Researcher: The target is a nucleotidyltransferase family protein from Xanthomonadales.

Target sequence: MANYESILSALQRAGVRYVVAGGFAVNLHGFLRFTKNLDVLIDLAPANAALAMAVLDACGLKPRAPVPLCDFADADKRSEWAEQRNMLVFQLWHPSDPFCTVDIFIRNPIDFERLWTRAVIAPFGNVECRIAGVEDLIAMKTLAGRPQDLRDIEQLRRIESLQGSAPNDV

Starting minibinder: MKISEEELERNLESAKEEIPEAIKEYVKELREELGGIDDEEFKKYDYEGYEKEKAFFMSLYKIILKRLRKQ

Predicted complex (target, then binder):
């Protein structure tokens, strides 16, 4: 709790454009299940990516891969990682707390502006964080297609149906 | 948020049954990925990691419960 709350607070205070996804977002939408890392999408524009890495560095996070943090802000480096290493996320961890891990998507599977404008504000401790909306979470998990993603989709569709609306009548 | 408190409680009980196994598997993965952690250091992470992950999970439950009760 405290480490992830502090990290999200730092990103938000610095003005980093981010959206939380993955198991954290699933939990915060109301399907409680074990989750082990913080999955984040960011605006990959150079200034925002560089700011995000500076904030995460100040939080004491280190990349799991043997590369400098600043390389994340380089779109050509991210493309090399995706194509040559089959990397989906840039993984960071805290050397003093190996259970504190943050995964940053190196390519956004959904247009970031769409994700940003459809994001939901949810409390996480003292932070009002942005989490991906249910529809966008389903879309991202459909692309991933892992067993846990399929279970999450089932529950997210249930949550979506409970949010059902009265028809917009005349 | 439209789920009921009763639903959340059932979900919590189901998840609690899965957590000990899931944490054990995660700790094994971390040991392999971190490499070079000796057995004594790993035992420290195993015990402290379990309690920390359980506490974190319970904090997520409390956050969701508080949100349900405010709406």
């Amino acid at each position: 709790m405290a480490n992830y709350e502090s990290i999200l607070s730092a990103l938000q205070r610095a003005g980093v454009r981010y959206v939380v996804a993955g198991g954290f977002a699933v939990n915060l939408h109301g399907f409680l299940r074990f989750t082990k890392n913080l999955d984040v999408l960011i605006d990959l524009a150079p200034a925002n990516a560089a700011l995000a890495m500076a904030v995460l560095d100040a939080c004491g996070l280190k990349p799991r891969a043997p590369v400098p943090l600043c390389d994340f802000a380089d779109a050509d480096k991210r493309s090399e990682w995706a194509e040559q290493r089959n990397m989906l996320v840039f993984q960071l961890w805290h050397p003093s707390d190996p259970f504190c891990t943050v995964d940053i998507f190196i390519r956004n599977p959904i247009d970031f502006e769409r994700l940003w404008t459809r994001a939901v504000i949810a409390p996480f401790g003292n932070v009002e964080c942005r989490i991906a909306g249910v529809e966008d979470l389903i879309a991202m998990k459909t692309l991933a297609g892992r067993p846990q993603d399929l279970r999450d989709i089932e529950q997210l569709r249930r949550i979506e149906s409970l949010q059902g609306s009265a028809p917009n009548d005349v | 948020m439209k789920i009921s408190e009763e639903e959340l409680e059932r979900n919590l009980e189901s998840a609690k049954e899965e957590i000990p196994e899931a944490i054990k598997e995660y700790v094994k993965e971390l040991r392999e990925e971190l490499g070079g952690i000796d057995d004594e250091e790993f035992k420290k992470y195993d015990y402290e990691g379990y309690e920390k992950e359980k506490a974190f999970f319970m904090s997520l439950y409390k956050i969701i419960l508080k949100r349900l009760r405010k709406q």

Modeller: Every structure and binding outcome here is predicted, not measured.

Researcher: Binder Asn11 lies against target Phe31 and Leu32, hydrogen-bonding to the Leu32 backbone. Is asparagine 11 to phenylalanine predicted to gain affinity?

Modeller: No, predicted affinity falls sharply, and no reliable binding arrangement emerges. The ring may be too bulky beside this target loop. The starting design remains our template, the best so far.

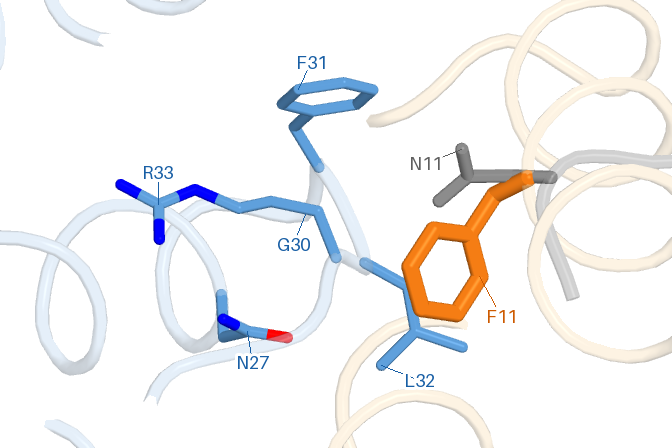
Asparagine 11 to phenylalanine, overlaid on the template's pose near target Phe31 and Leu32, with the old side chain gray, the new orange and target residues blue. Dashes in these pictures mark polar contacts in a single prediction; only those that persist from model to model count as bonds in the text.

Researcher: Binder Ala22 touches target Phe34. Is the alanine 22 to isoleucine mutant predicted to bind more strongly?

Modeller: No, it appears to bind more weakly, and its placement is uncertain. A branched side chain may crowd Phe34 where a methyl group fits. Alanine stays.

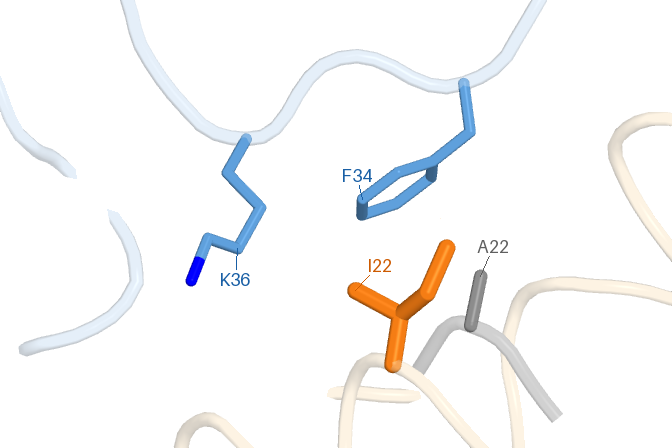
Alanine 22 to isoleucine, with target Phe34 and Lys36.

Researcher: Binder Ser59 only grazes target Met1. True or false: serine 59 to lysine would favor binding.

Modeller: True, by prediction. Lysine forms a salt bridge with target Glu5 and rests against target Phe124. Its length probably lets it supply both a charge and a nonpolar surface beyond serine's reach. This becomes the template.

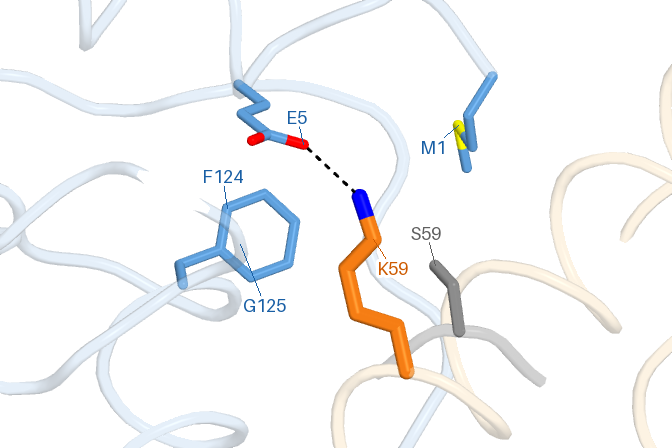
Serine 59 to lysine, with target Glu5 and Phe124.

Researcher: In this template, binder Asn11 still meets target Phe31 and Leu32. Does asparagine 11 to phenylalanine raise computed affinity here?

Modeller: No, it drops steeply, again without a dependable pose. Lys59 apparently cannot compensate, and the template stands.

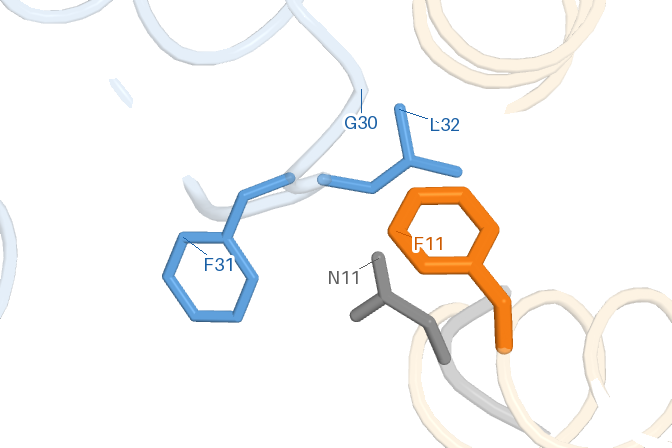
Asparagine 11 to phenylalanine, overlaid on the template's pose beside target Gly30, Phe31 and Leu32.

Researcher: Binder Leu60 contacts target Asn27, Leu28, Leu32 and Phe124. Should the leucine 60 to phenylalanine mutant bind more strongly?

Modeller: Yes, it is predicted to. The ring gives up Leu32, keeps the others and reaches target Phe24 and Thr35. A broad aromatic side chain probably fills this largely hydrophobic patch more completely. Phe60 joins the template.

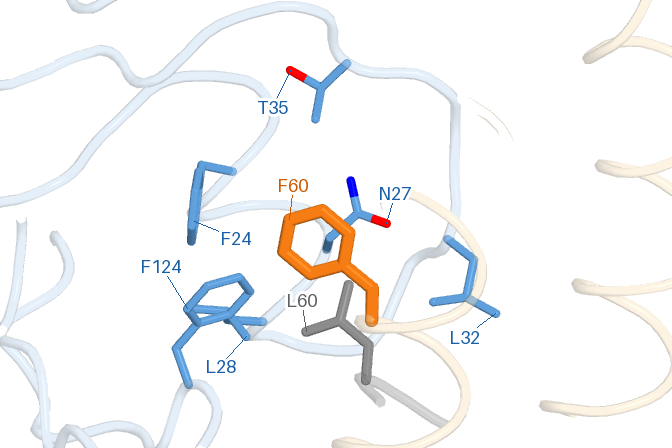
Leucine 60 to phenylalanine, with target Phe24, Asn27, Leu28, Thr35 and Phe124.

Researcher: Binder Phe56 shares target Phe24, Thr35 and Phe124 with Phe60, and also touches target Tyr4. True or false: phenylalanine 56 to threonine plus phenylalanine 60 to threonine would favor binding.

Modeller: False; the prediction is weaker binding. Thr56 merely brushes the start of the target chain, and Thr60 holds only Phe124. Small polar side chains probably leave the patch underfilled, though their effects cannot be separated. Both changes are dropped.

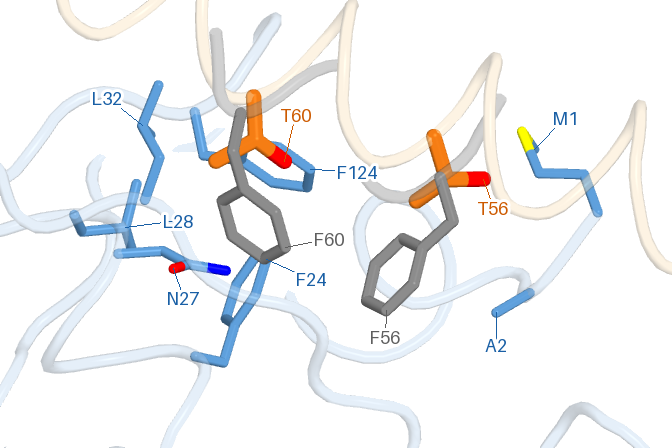
Phenylalanines 56 and 60 to threonine, with target Met1, Ala2, Phe24 and Phe124.

Researcher: Binder Glu48 has no lasting contact with the target. Is glutamate 48 to isoleucine a predicted gain in affinity?

Modeller: No, computed affinity is about the same. Isoleucine finds no consistent partner either. Elsewhere some contacts form and others lapse, including the hydrogen bond from binder Asn11. The template keeps glutamate.

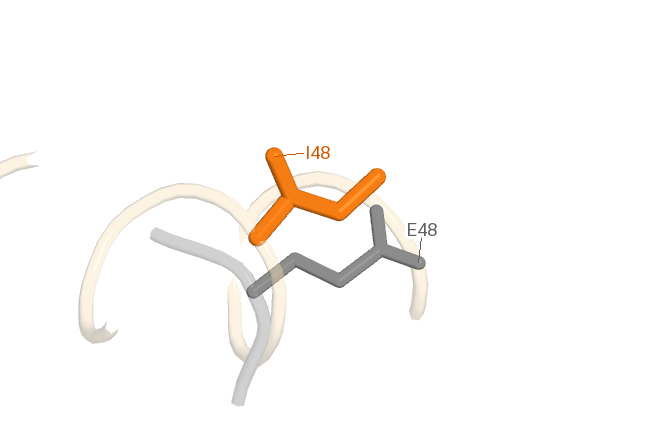
Glutamate 48 to isoleucine, with no target residue close enough to draw.

Researcher: Binder Asn11 hydrogen-bonds to target Leu32, and binder Lys59 pairs with target Glu5. Is a mutant with asparagine 11 to isoleucine and lysine 59 to methionine expected to bind more strongly?

Modeller: No, it appears far weaker, with no trustworthy pose. Isoleucine cannot make that side-chain hydrogen bond, and methionine cannot make the salt bridge. Either could matter, and neither change is kept.

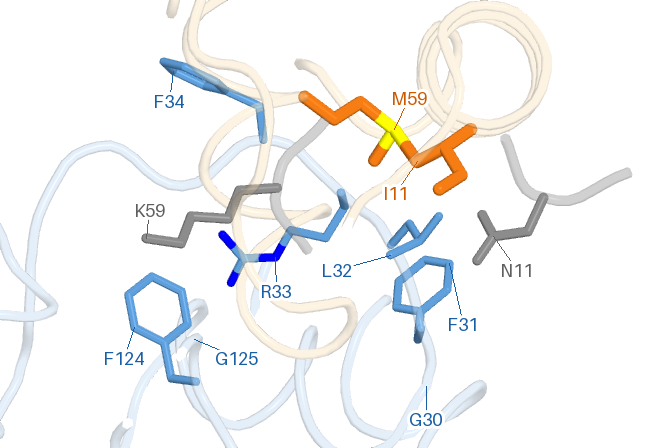
Asparagine 11 to isoleucine and lysine 59 to methionine, overlaid on the template's pose near target Leu32 and Phe124.

Researcher: Binder Glu33 forms a salt bridge with target Arg64, while binder Ile64 touches target Leu28 and Gly30. True or false: glutamate 33 to isoleucine with isoleucine 64 to proline would favor binding.

Modeller: False; modelled binding is much worse, and the complex is unresolved. Proline may disrupt the binder's second helix, while the other change removes a charge pair. The template is unchanged.

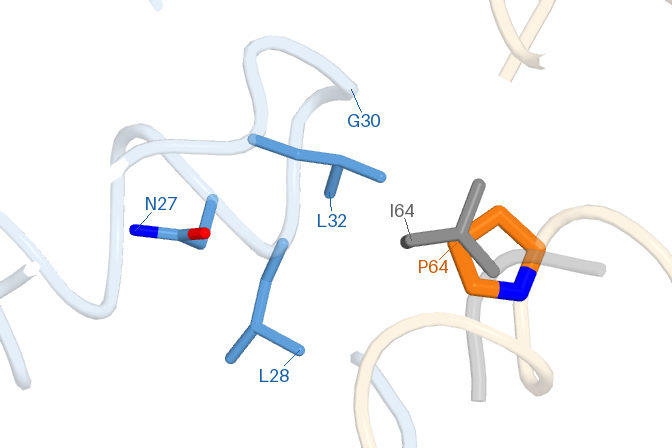
Isoleucine 64 to proline, with target Leu28 and Gly30.

Researcher: Binder Lys2 lies against target Leu162 and Gln163. Do lysine 2 to arginine and isoleucine 64 to phenylalanine, again beside target Leu28 and Gly30, increase predicted affinity?

Modeller: No, they reduce it greatly, leaving no convincing arrangement. Arginine preserves the charge, so crowding by the ring is a tempting explanation, but this pair cannot establish it. Both are set aside.

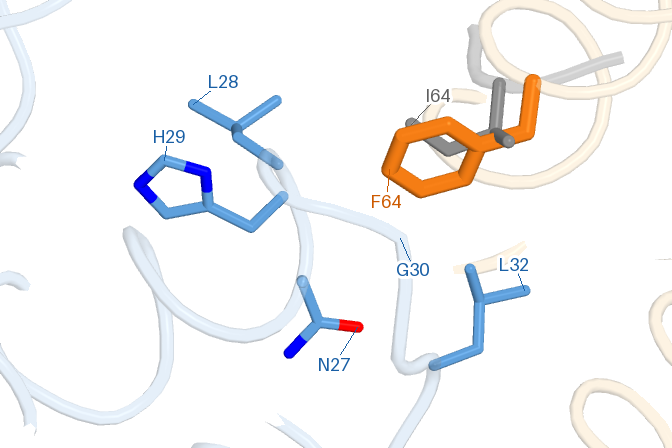
Isoleucine 64 to phenylalanine, with target Leu28, His29 and Gly30.

Researcher: With Phe60 in the template, binder Asn11 retains its contacts with target Phe31 and Leu32. Is the asparagine 11 to phenylalanine mutant predicted to bind more strongly now?

Modeller: No, it appears much weaker and again lacks a credible pose. The same result across different templates suggests a local problem with the ring. Asparagine stays.

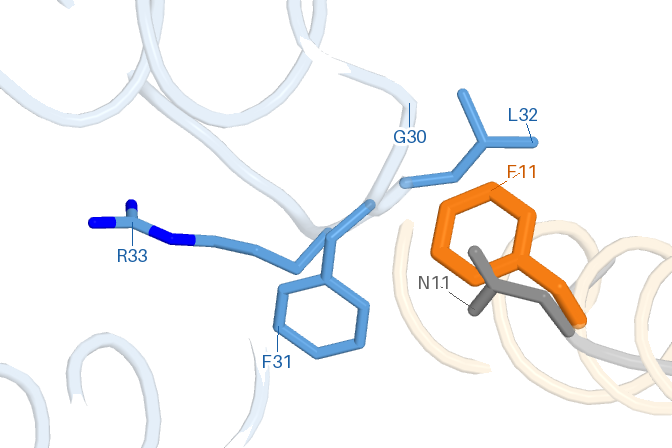
Asparagine 11 to phenylalanine, overlaid on the template's pose near target Phe31, Leu32 and Arg33.

Researcher: Binder Ile23 rests on target Phe34. True or false: isoleucine 23 to alanine would favor binding.

Modeller: False; it is predicted to disfavor binding strongly. Alanine hardly reaches Phe34, and binder Tyr26 loses that ring too. Isoleucine's bulk probably supports the surrounding packing, so it remains.

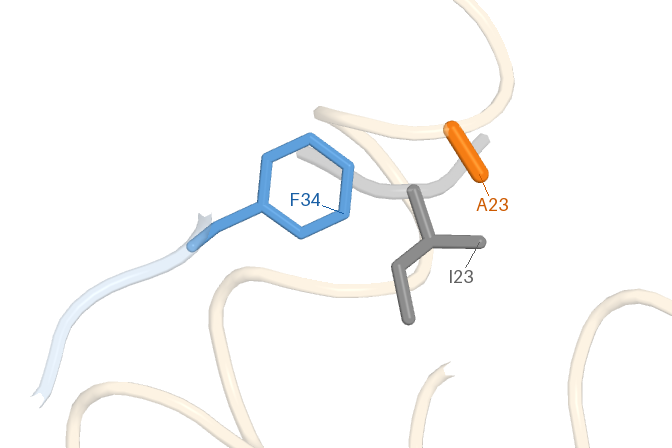
Isoleucine 23 to alanine, with target Phe34.

Researcher: Binder Phe56 touches target Tyr4, Phe24, Thr35 and Phe124; binder Phe57 touches target Leu32 and Arg33. Are phenylalanine 56 to leucine and phenylalanine 57 to histidine together a predicted affinity gain?

Modeller: Yes, computed affinity improves. Leu56 keeps the aromatic partners, while His57 meets target Phe34 and hydrogen-bonds to the backbone of target Thr35. Leucine may provide enough hydrophobic cover while histidine satisfies a polar group, but neither earns the credit alone. Both enter the template.

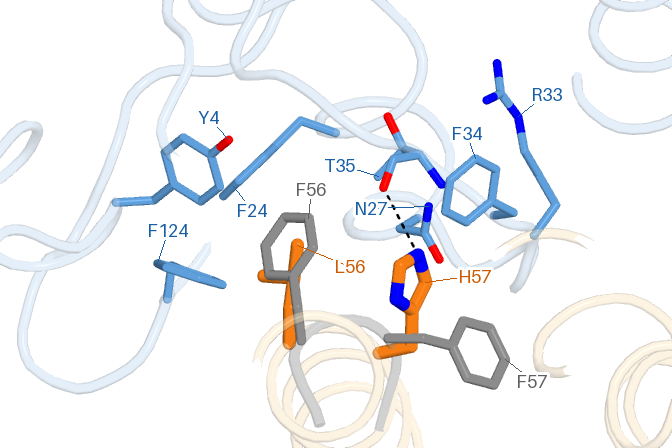
Phenylalanine 56 to leucine and phenylalanine 57 to histidine, with target Tyr4, Phe24, Phe34, Thr35 and Phe124.

Researcher: Binder Phe60 spans target Phe24, Asn27, Leu28, Thr35 and Phe124. Is the phenylalanine 60 to isoleucine mutant expected to bind more strongly?

Modeller: No, it appears to bind far more weakly. Isoleucine picks up target Leu32 but loses Phe24 and Thr35. Hydrophobicity alone seems insufficient without the ring's reach. Phe60 stays.

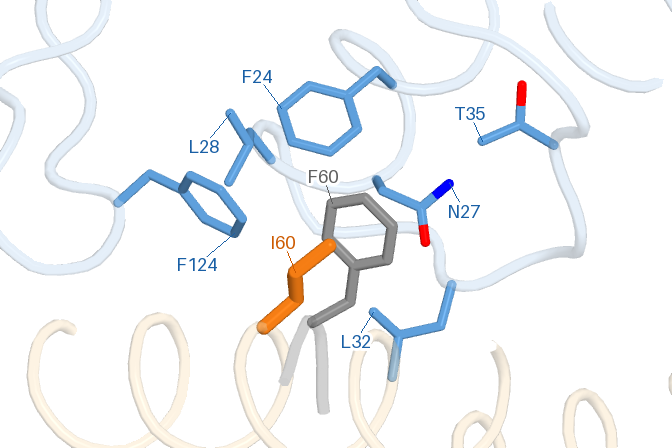
Phenylalanine 60 to isoleucine, with target Phe24, Leu32, Thr35 and Phe124.

Researcher: Binder Phe60 fills that same patch, and binder Asn11 bonds to the target's Leu32 backbone. True or false: asparagine 11 to glutamine with phenylalanine 60 to leucine would favor binding.

Modeller: False; predicted binding suffers badly. Gln11 preserves asparagine's contacts, hydrogen bond included. Leu60 loses target Leu28 and Thr35, and binder residues 56 and 59 slip off target Phe124. Losing the ring is the likelier cause, given the earlier comparison with leucine, though glutamine may contribute. Neither is adopted.

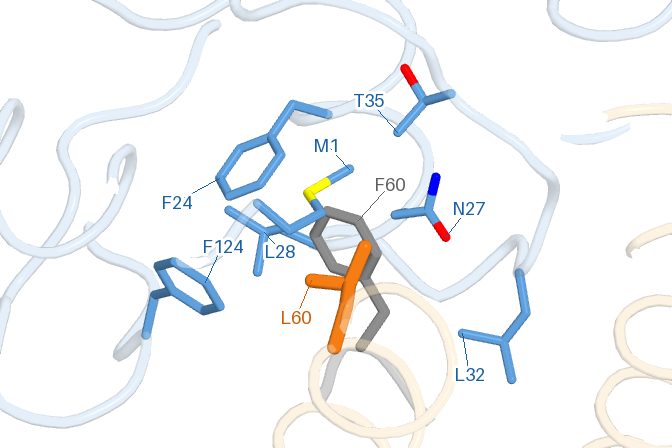
Phenylalanine 60 to leucine, with target Phe24, Leu28, Thr35 and Phe124.

Researcher: Binder Arg67 hydrogen-bonds to the backbone of target Leu28. Is arginine 67 to phenylalanine a gain in modelled affinity?

Modeller: No, modelled affinity declines. The ring settles on target Ala122 and Pro123, the binder shifts, and its Leu56 loses target Tyr4 and Phe124. Arginine's hydrogen bond may help position the helix. The template retains it.

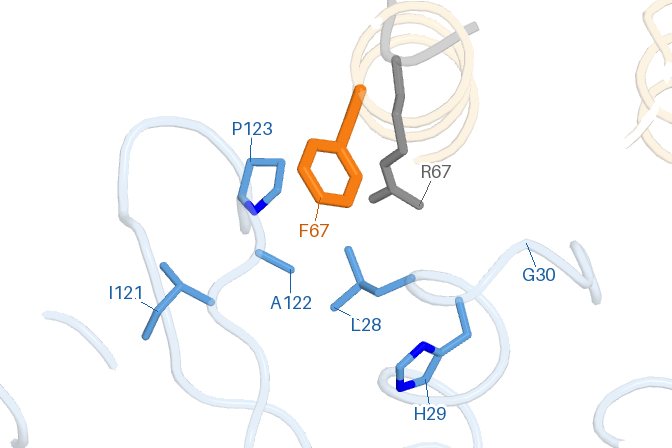
Arginine 67 to phenylalanine, with target Leu28, Ala122 and Pro123.

Researcher: Binder Glu48 has no stable partner, His57 engages target Phe34 and Thr35, and Ile64 touches target Gly30 and Leu32. Is a mutant combining glutamate 48 to isoleucine, histidine 57 to threonine and isoleucine 64 to leucine predicted to bind more strongly?

Modeller: Yes, it appears to. Ile48 now contacts target Phe99, as does binder Lys52, and binder Glu29 pairs with target Arg64. Leu64 keeps the same partners, while Thr57 gives up the hydrogen bond and just skims target Leu32. Better coverage of Phe99 and leucine's helix preference may help. But Ile48 alone was neutral in an earlier template, so no single change can be credited. All are carried forward.

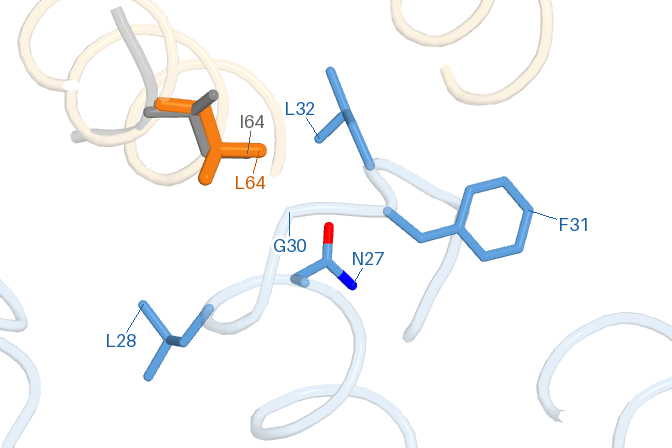
Isoleucine 64 to leucine, with target Gly30 and Leu32.

Researcher: Which design is best overall?

Modeller: That last mutant, carrying Ile48, Leu56, Thr57, Lys59, Phe60 and Leu64. It has a confidently modelled interface and is predicted to bind far better than the start.

Final sequence: MKISEEELERNLESAKEEIPEAIKEYVKELREELGGIDDEEFKKYDYIGYEKEKALTMKFYKILLKRLRKQ

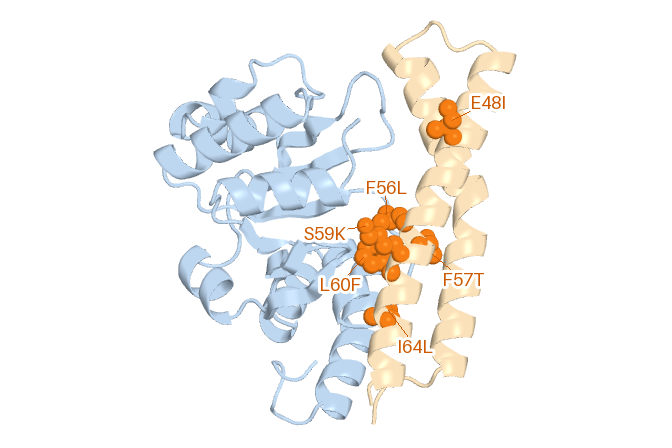
The final complex, with the target pale blue, the binder pale orange and side chains that differ from the start as orange spheres.

Researcher: What does this target want from a binder?

Modeller: The predictions favor an aromatic ring at binder position 60, filling the patch around target Phe24, Leu28 and Phe124, with hydrophobic Leu56 alongside. They favor Lys59 reaching target Glu5, and Arg67 bonding to the target's Leu28 backbone. Position 57 accommodates smaller polar residues, at least alongside other changes, and position 64 suits leucine or isoleucine.

On the binder's first helix, they favor compact Asn11 beside target Leu32, small Ala22 against target Phe34, and bulkier Ile23. In the final model, binder Ile23, Tyr26, Val27, Tyr45 and Ile48 surround target Phe99. Salt bridges join binder Glu7 to target Arg158, Glu29 and Glu33 to target Arg64, and Lys52 to target Asp97, though none of these is tested alone.

The predictions disfavor phenylalanine at binder positions 11 and 67, isoleucine at 22, alanine at 23 and smaller side chains at 60. Proline or phenylalanine at 64 also looks risky, although each appears only with a second change.